Client: What chemical problem does this site on a bacterial acyltransferase pose for a nanobody?

Consultant: It mixes exposed backbone, which needs hydrogen-bond partners, with hydrophobic side chains that favor burial and charged ones that need water or a countercharge. A binder has to accommodate all of them at once. Everything I describe, structures and outcomes alike, is a computed prediction and may differ from real binding.

Client: Here is the target: MGNNSYINPNCIIICQEKIEIGNECAISWNFTAMDTDLHHITGSPLTAPIIIEDNVWIGANVTVLKGVRIGKGAVIAAQAVVTKNVPPHSLVAGNPAKLIREQVEWKM

And here is the starting nanobody: QVQLVESGGGLVQAGGSLRLSCAASGSSISSYNVGWYRQAPGKQRELVAAILIGPPLVYADSVKGRFTLSRDNAKNTVYLQMNSLKPEDTAVYYCNVLGEDEYWGQGTQVTVSS

Structure prediction before any mutation:
Amino acid sequence: MGNNSYINPNCIIICQEKIEIGNECAISWNFTAMDTDLHHITGSPLTAPIIIEDNVWIGANVTVLKGVRIGKGAVIAAQAVVTKNVPPHSLVAGNPAKLIREQVEWKM
Amino acid sequence: QVQLVESGGGLVQAGGSLRLSCAASGSSISSYNVGWYRQAPGKQRELVAAILIGPPLVYADSVKGRFTLSRDNAKNTVYLQMNSLKPEDTAVYYCNVLGEDEYWGQGTQVTVSS
């Protein structure tokens, strides 16, 4: 986990390969990250790394699945289920998460 | 189920200001990720600002520094303060819950003359 990043309580981190968290990230309550399907699925790798780049905001009750890269400065709205990569400086929301807008900035 | 109604639009000269309101009924507005969107004629609707559950405020780069979000929970209302308005800000403005694609209010027209 990078510098000045924090994770609030009740997070579930299931790491069988790699989960990286960059600098200056803010991760809210009940975050779930799993870099594994926990079961073998034909035609899909069991694990794939999760990479959360710098300055990412992750809202409460967010789930991130295997192989997802969340780009620098991205914002993951609360309750999202992130199944695909998130571009840098982008807002995503929903289950499954979808791109709401690129070229955004977040602040407290 | 929350219902959102936009108001506060109007005609203003470039450089001027307007404050839009997004009034909620049926539920507390603080329980939702709320976005302000705009749609100019012939263009797709685009998010310009969002006030999320939790502390973060989100702004499109094109409006950063000119638009400011706030929320008044007692009035169950989100505000979009728009300063230093430009002709390219001319659009119908909508507020909606992030991720909602089917149900939109009437919107409020903002027209910025040069």

Numbering runs sequentially along each chain, not by an antibody scheme. How do they meet?

Consultant: The binder's Leu57, Tyr59 and Asp61 pair their backbones with target Lys107, Glu105 and Gln103. Its framework Glu46 and Lys64 form salt bridges with target Arg101 and Glu105. In CDR2, Pro55 and Pro56 lie against target Trp57, while CDR3 reaches target Leu91, Ala93 and Lys98. We compare each variant with the reference, the best design so far.

Client: What does Tyr59Lys do in CDR2?

Consultant: It ranks lower. The backbone bond to target Glu105 survives, but the ring's contact with target Lys107 goes, and a positive charge there may be unwelcome. Despite some new hydrophobic contacts, the binder also loses the Glu46 salt bridge and the backbone bonds from Leu57 and Asp61. Tyrosine stays.

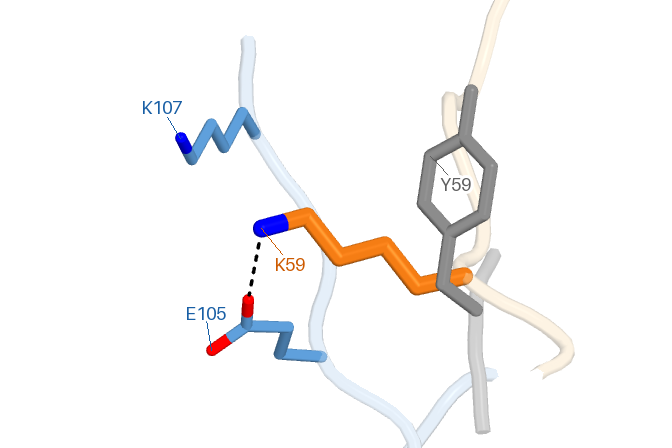
Tyr59Lys near target Glu105 and Lys107, with the old side chain gray, the new one orange and target residues blue. Dashes in these pictures mark polar contacts in a single prediction; the text goes by what most predictions agree on, which may be fewer bonds.

Client: And Asn33Phe, in CDR1?

Consultant: This variant is predicted to bind far worse. The binder's Asn33 only grazes target Ala77 and Ala78, and with phenylalanine the complex has no reliable arrangement. A large hydrophobic ring may not fit there.

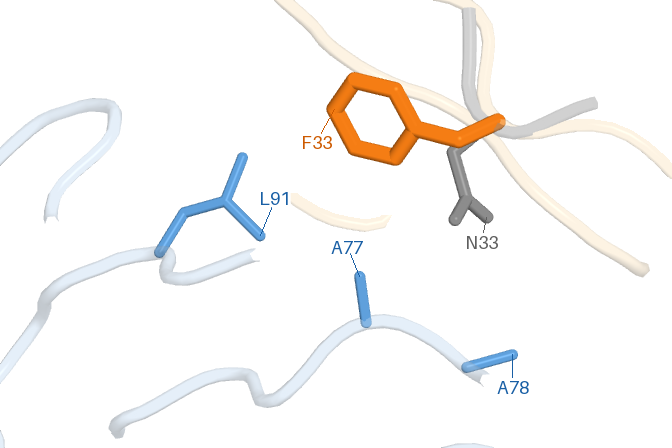
Asn33Phe laid onto the earlier pose, near target Ala77, Ala78 and Leu91.

Client: What about Asn33Tyr?

Consultant: It ranks far lower, again without a dependable binding mode. A hydroxyl on the ring does not rescue it, which suggests that bulk is a problem beside the target's alanines. We keep asparagine for now.

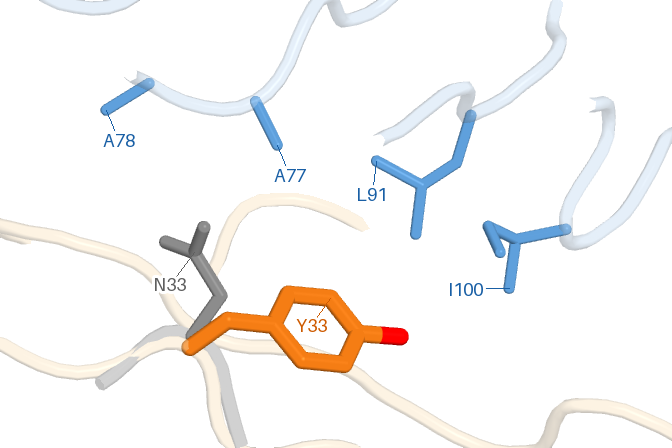
Asn33Tyr laid onto the earlier pose, near target Ala77, Ala78, Leu91 and Ile100.

Client: How does Leu57Gly fare in CDR2?

Consultant: It is expected to reduce affinity sharply, and the binder's placement becomes uncertain. Leucine bonds to target Lys107 through its backbone, which glycine could also do, but glycine's flexibility may make that segment harder to hold in shape.

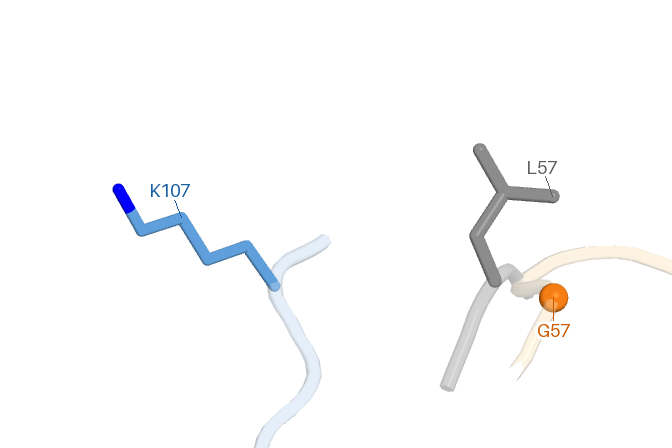
Leu57Gly near target Lys107.

Client: What happens with Leu98Ile in CDR3?

Consultant: The modelled interaction gets stronger. Leucine rests against target Leu91 and Ala93, whereas isoleucine meets target Ile100. They are equally large and both hydrophobic, so branching closer to the backbone probably gives a better-fitting shape. This variant becomes the reference.

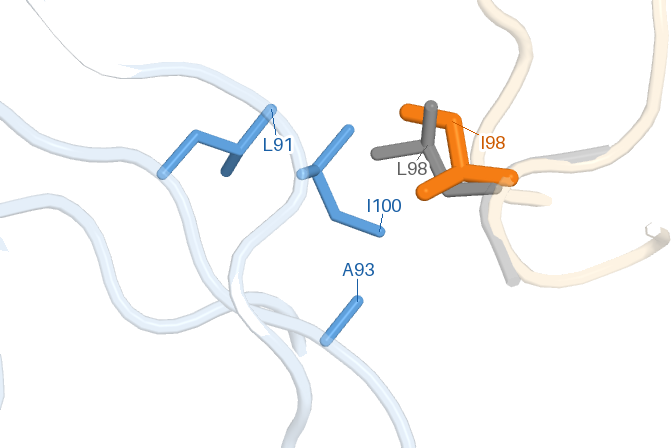
Leu98Ile among target Leu91, Ala93 and Ile100.

Client: And Asn33Asp?

Consultant: It ranks higher and is carried forward with Ile98. Aspartate keeps asparagine's shape, adds a negative charge and still only brushes target Ala77 and Ala78. The binder's Pro55 actually loses contact with target Trp57 and Met108, so the contacts do not explain the gain.

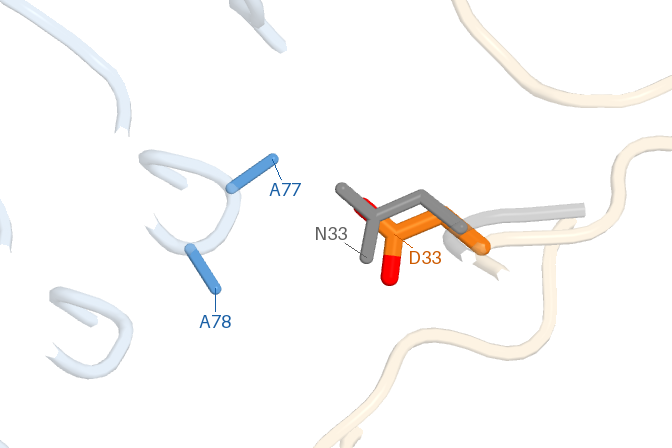
Asn33Asp beside target Ala77 and Ala78.

Client: What does Ala50Gly do at the base of CDR2?

Consultant: It ranks much worse, with no well-defined complex. The binder's alanine makes only a glancing contact with target Leu91. Its methyl group may matter more for supporting the nanobody's own strand, which glycine could loosen.

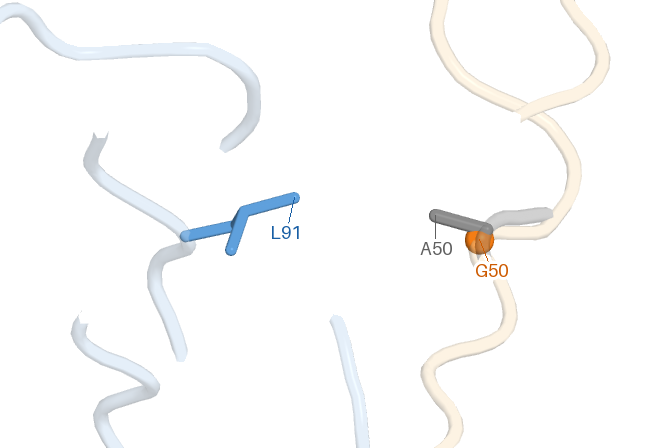
Ala50Gly laid onto the earlier pose, near target Leu91.

Client: How about Asp33Leu?

Consultant: The modelled interaction gets far weaker. Aspartate's light touch on target Ala77 and Ala78 gives way to an uncertain placement of the binder. Leucine is only modestly larger, so taken with the aromatic variants, this suggests the position needs polarity as well as compactness. Aspartate stays.

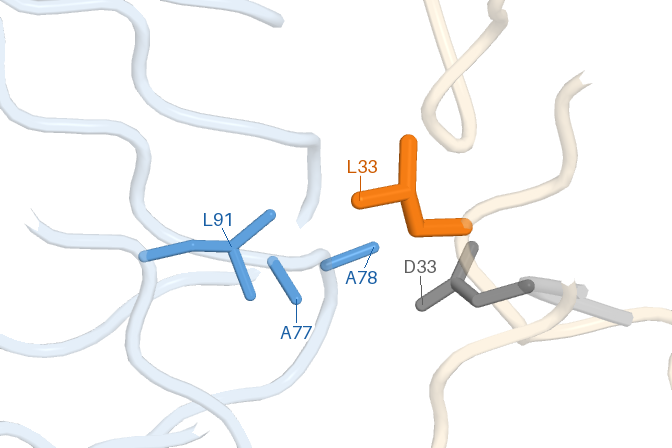
Asp33Leu near target Ala77, Ala78 and Leu91.

Client: What is the effect of Leu57Arg?

Consultant: The ranking is essentially unchanged. Arginine keeps the backbone bond to target Lys107, while the binder's Leu47 and Pro55 pick up contacts with target Ile100 and Met108, to no net benefit. A bond made through the backbone can plausibly tolerate very different side chains. The reference keeps leucine.

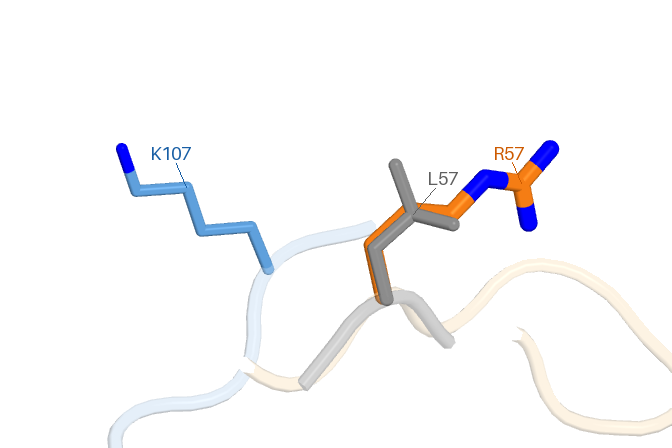
Leu57Arg near target Lys107.

Client: And Ser31Asn, in CDR1?

Consultant: It ranks about the same. Neither polar side chain has a lasting contact with the target, which probably explains the indifference. The binder's Tyr59 loses its contact with target Lys107 at no evident cost, and serine remains.

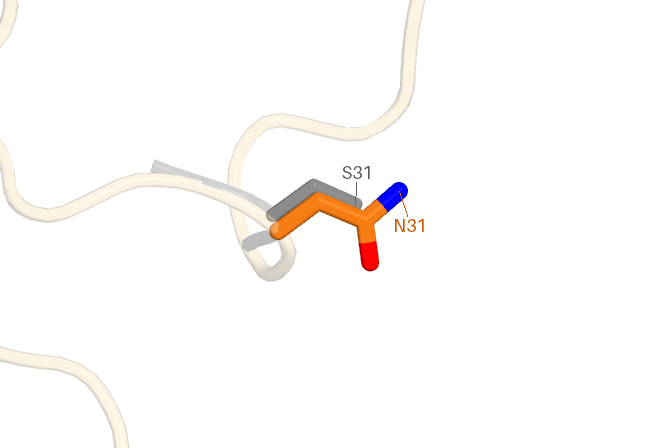
Ser31Asn, with no target residue close enough to be drawn.

Client: What comes of Gly54Phe in CDR2?

Consultant: The variant is predicted to bind much worse. Phenylalanine lies against target Trp57, which glycine only skims, while the binder's Lys64 loses its close packing with target Glu105. The new aromatic contact may come at the cost of a loop shape that glycine adopts more easily.

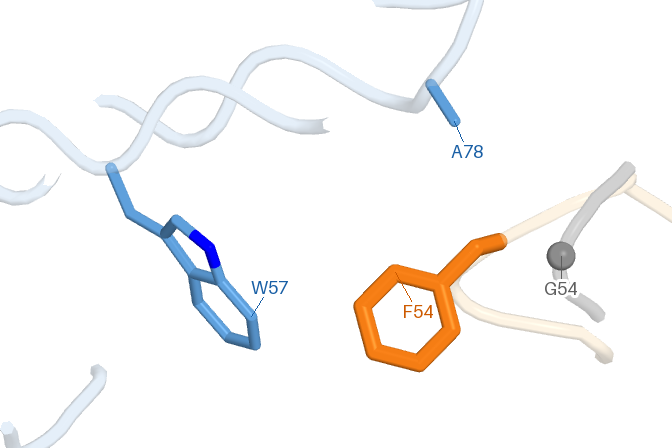
Gly54Phe near target Trp57 and Ala78, with the old binder laid onto the new pose.

Client: What about Gly99Ala in CDR3?

Consultant: Predicted binding holds level. Glycine just reaches target Ile100, and alanine adds faint contacts with target Ala93 and Lys98. There seems to be room for a methyl group but little reward for it, so the reference is unchanged.

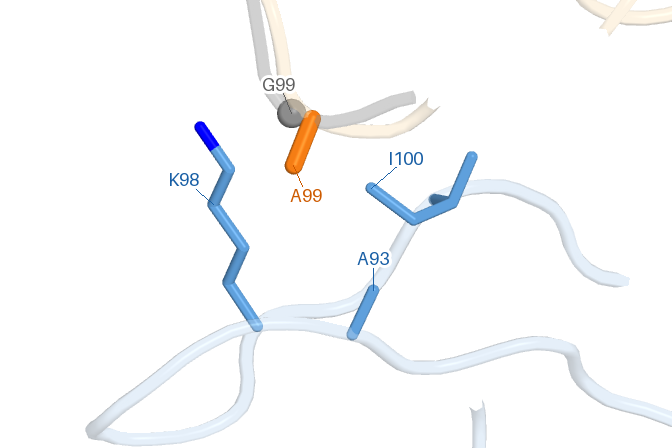
Gly99Ala near target Ala93, Lys98 and Ile100.

Client: How does Pro56His fare in CDR2?

Consultant: It ranks far worse. Proline sits against target Trp57, and histidine keeps that contact, adds a hydrogen bond to it and reaches target Trp106 and Met108. The contact gains do not explain the drop, though partly burying a polar ring among hydrophobic side chains could cost more than the bond repays.

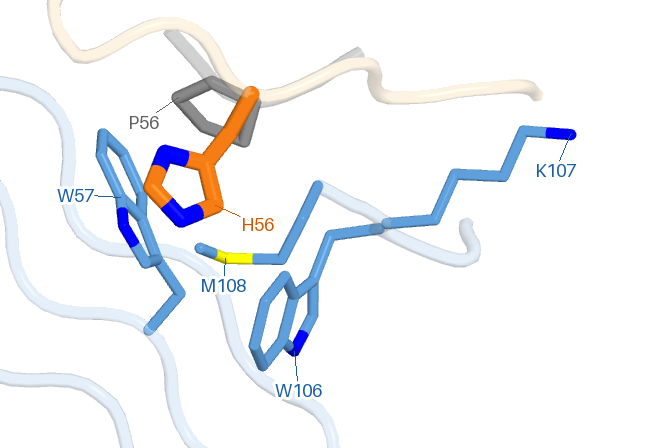
Pro56His among target Trp57, Trp106, Lys107 and Met108.

Client: And Pro56Val?

Consultant: This replacement is expected to enhance affinity. Valine keeps the contact with target Trp57 and adds target Trp106. Elsewhere, the binder's Leu47 gains contact with target Ile100, and its Leu57 settles against target Lys107 as Tyr59 leaves it. A compact nonpolar side chain seems to suit the tryptophans better than histidine does. Val56 joins Asp33 and Ile98 in the reference.

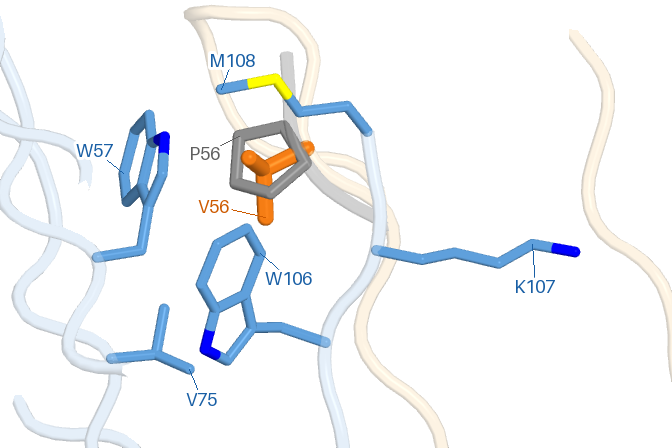
Pro56Val among target Trp57, Val75, Trp106, Lys107 and Met108.

Client: What does Gly99Trp do?

Consultant: It ranks far lower. Tryptophan finds no stable partner, even where glycine brushes target Ile100. The binder's Ile98 shifts from target Ile100 to Ala93, and a new contact between binder Leu52 and target Trp57 does not compensate. Since alanine is tolerated, the ring's bulk probably disturbs CDR3.

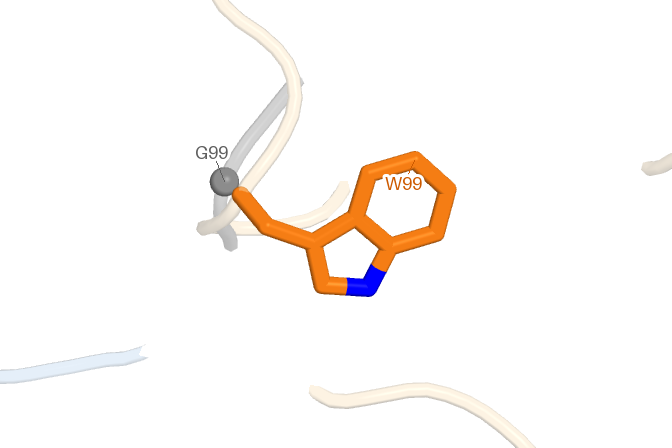
Gly99Trp, with no target residue close enough to be drawn.

Client: How does Leu57Gly behave in the current reference?

Consultant: The modelled interaction gets weaker, though less dramatically than in the starting design. The backbone bond to target Lys107 persists, but leucine's side-chain contact with it is gone. The binder's Tyr59 now touches that lysine and its Leu52 reaches target Trp57, without making up the loss. Both glycine results fit the idea that a side chain steadies this segment.

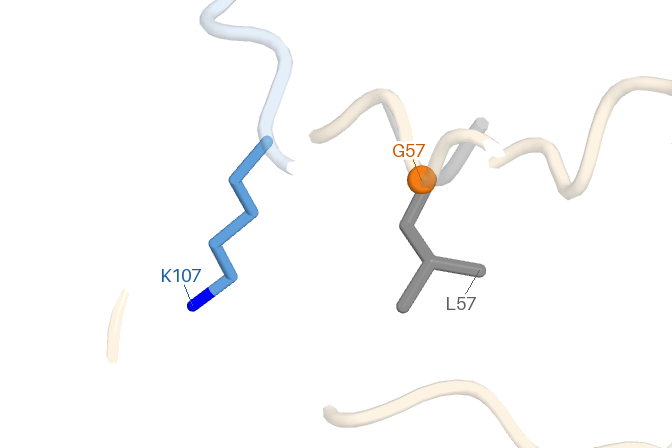
Leu57Gly beside target Lys107.

Client: And Leu57Trp?

Consultant: It ranks neither higher nor lower. The backbone bond holds, while the side chain trades contact with target Lys107 for target Met108. That looks like an even exchange, and leucine stays.

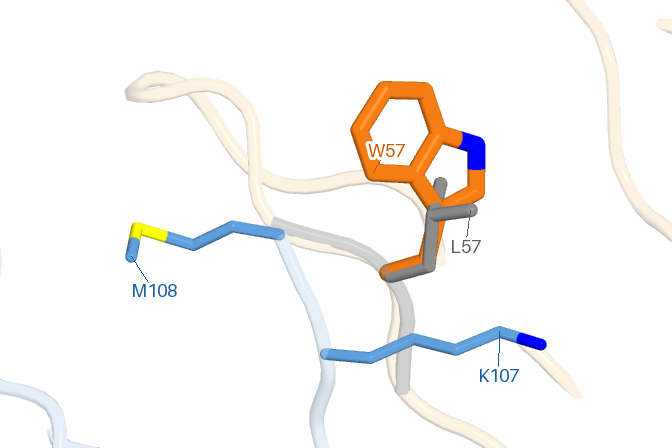
Leu57Trp near target Lys107 and Met108.

Client: What about Leu57Phe?

Consultant: Predicted affinity stays about the same. Phenylalanine likewise keeps the backbone bond and moves from target Lys107 to Met108, while the binder's Leu52 gains contact with target Trp57. An aromatic ring seems to offer no advantage, so it is not adopted.

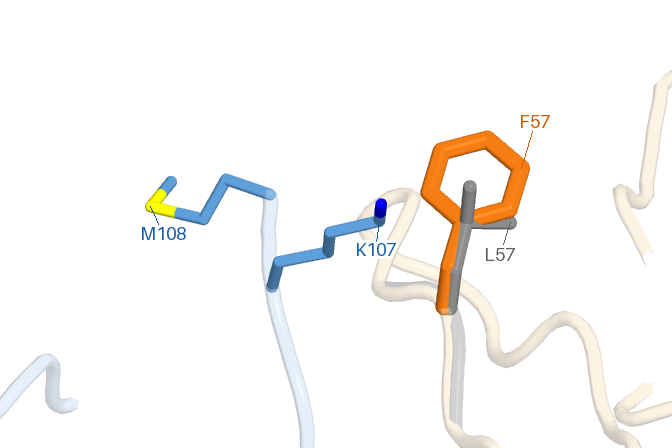
Leu57Phe near target Lys107 and Met108.

Client: Which design comes out best overall?

Consultant: Asn33Asp/Pro56Val/Leu98Ile, which ranks far higher than the start and has a confidently predicted interface. Its sequence is: QVQLVESGGGLVQAGGSLRLSCAASGSSISSYDVGWYRQAPGKQRELVAAILIGPVLVYADSVKGRFTLSRDNAKNTVYLQMNSLKPEDTAVYYCNVIGEDEYWGQGTQVTVSS

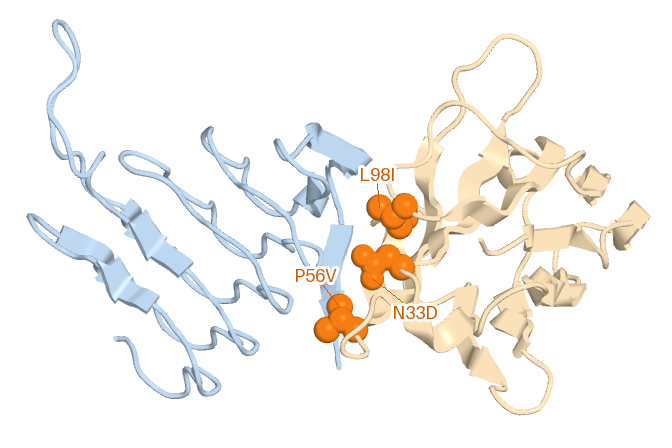
The whole final complex, with the target pale blue, the binder pale orange and the side chains that differ from the start as orange spheres.

Client: So what does this target want from a binder?

Consultant: The predictions favor backbone pairing from binder positions 57, 59 and 61 to target Lys107, Glu105 and Gln103. Around that, binder Val58 meets target Val75 and Val104, Leu47 lies against target Ile100 and Arg101, and Glu46 and Lys64 supply countercharges to target Arg101 and Glu105. Among these, only 57 and 59 are varied, so the others' importance is inferred from their contacts.

They also favor compact, branched hydrophobic side chains: valine at binder position 56 against target Trp57 and Trp106, and isoleucine at 98 against target Ile100. Binder position 33 does best small and polar, with aspartate ahead of asparagine. Position 57 accepts leucine, arginine or an aromatic ring.

In the binder, the predictions argue against glycine at 50 or 57, leucine or aromatics at 33, large rings at 54 or 99, histidine at 56 and lysine in place of Tyr59. They favor side chains that fit the local shape and polarity over ones that merely touch more of the target.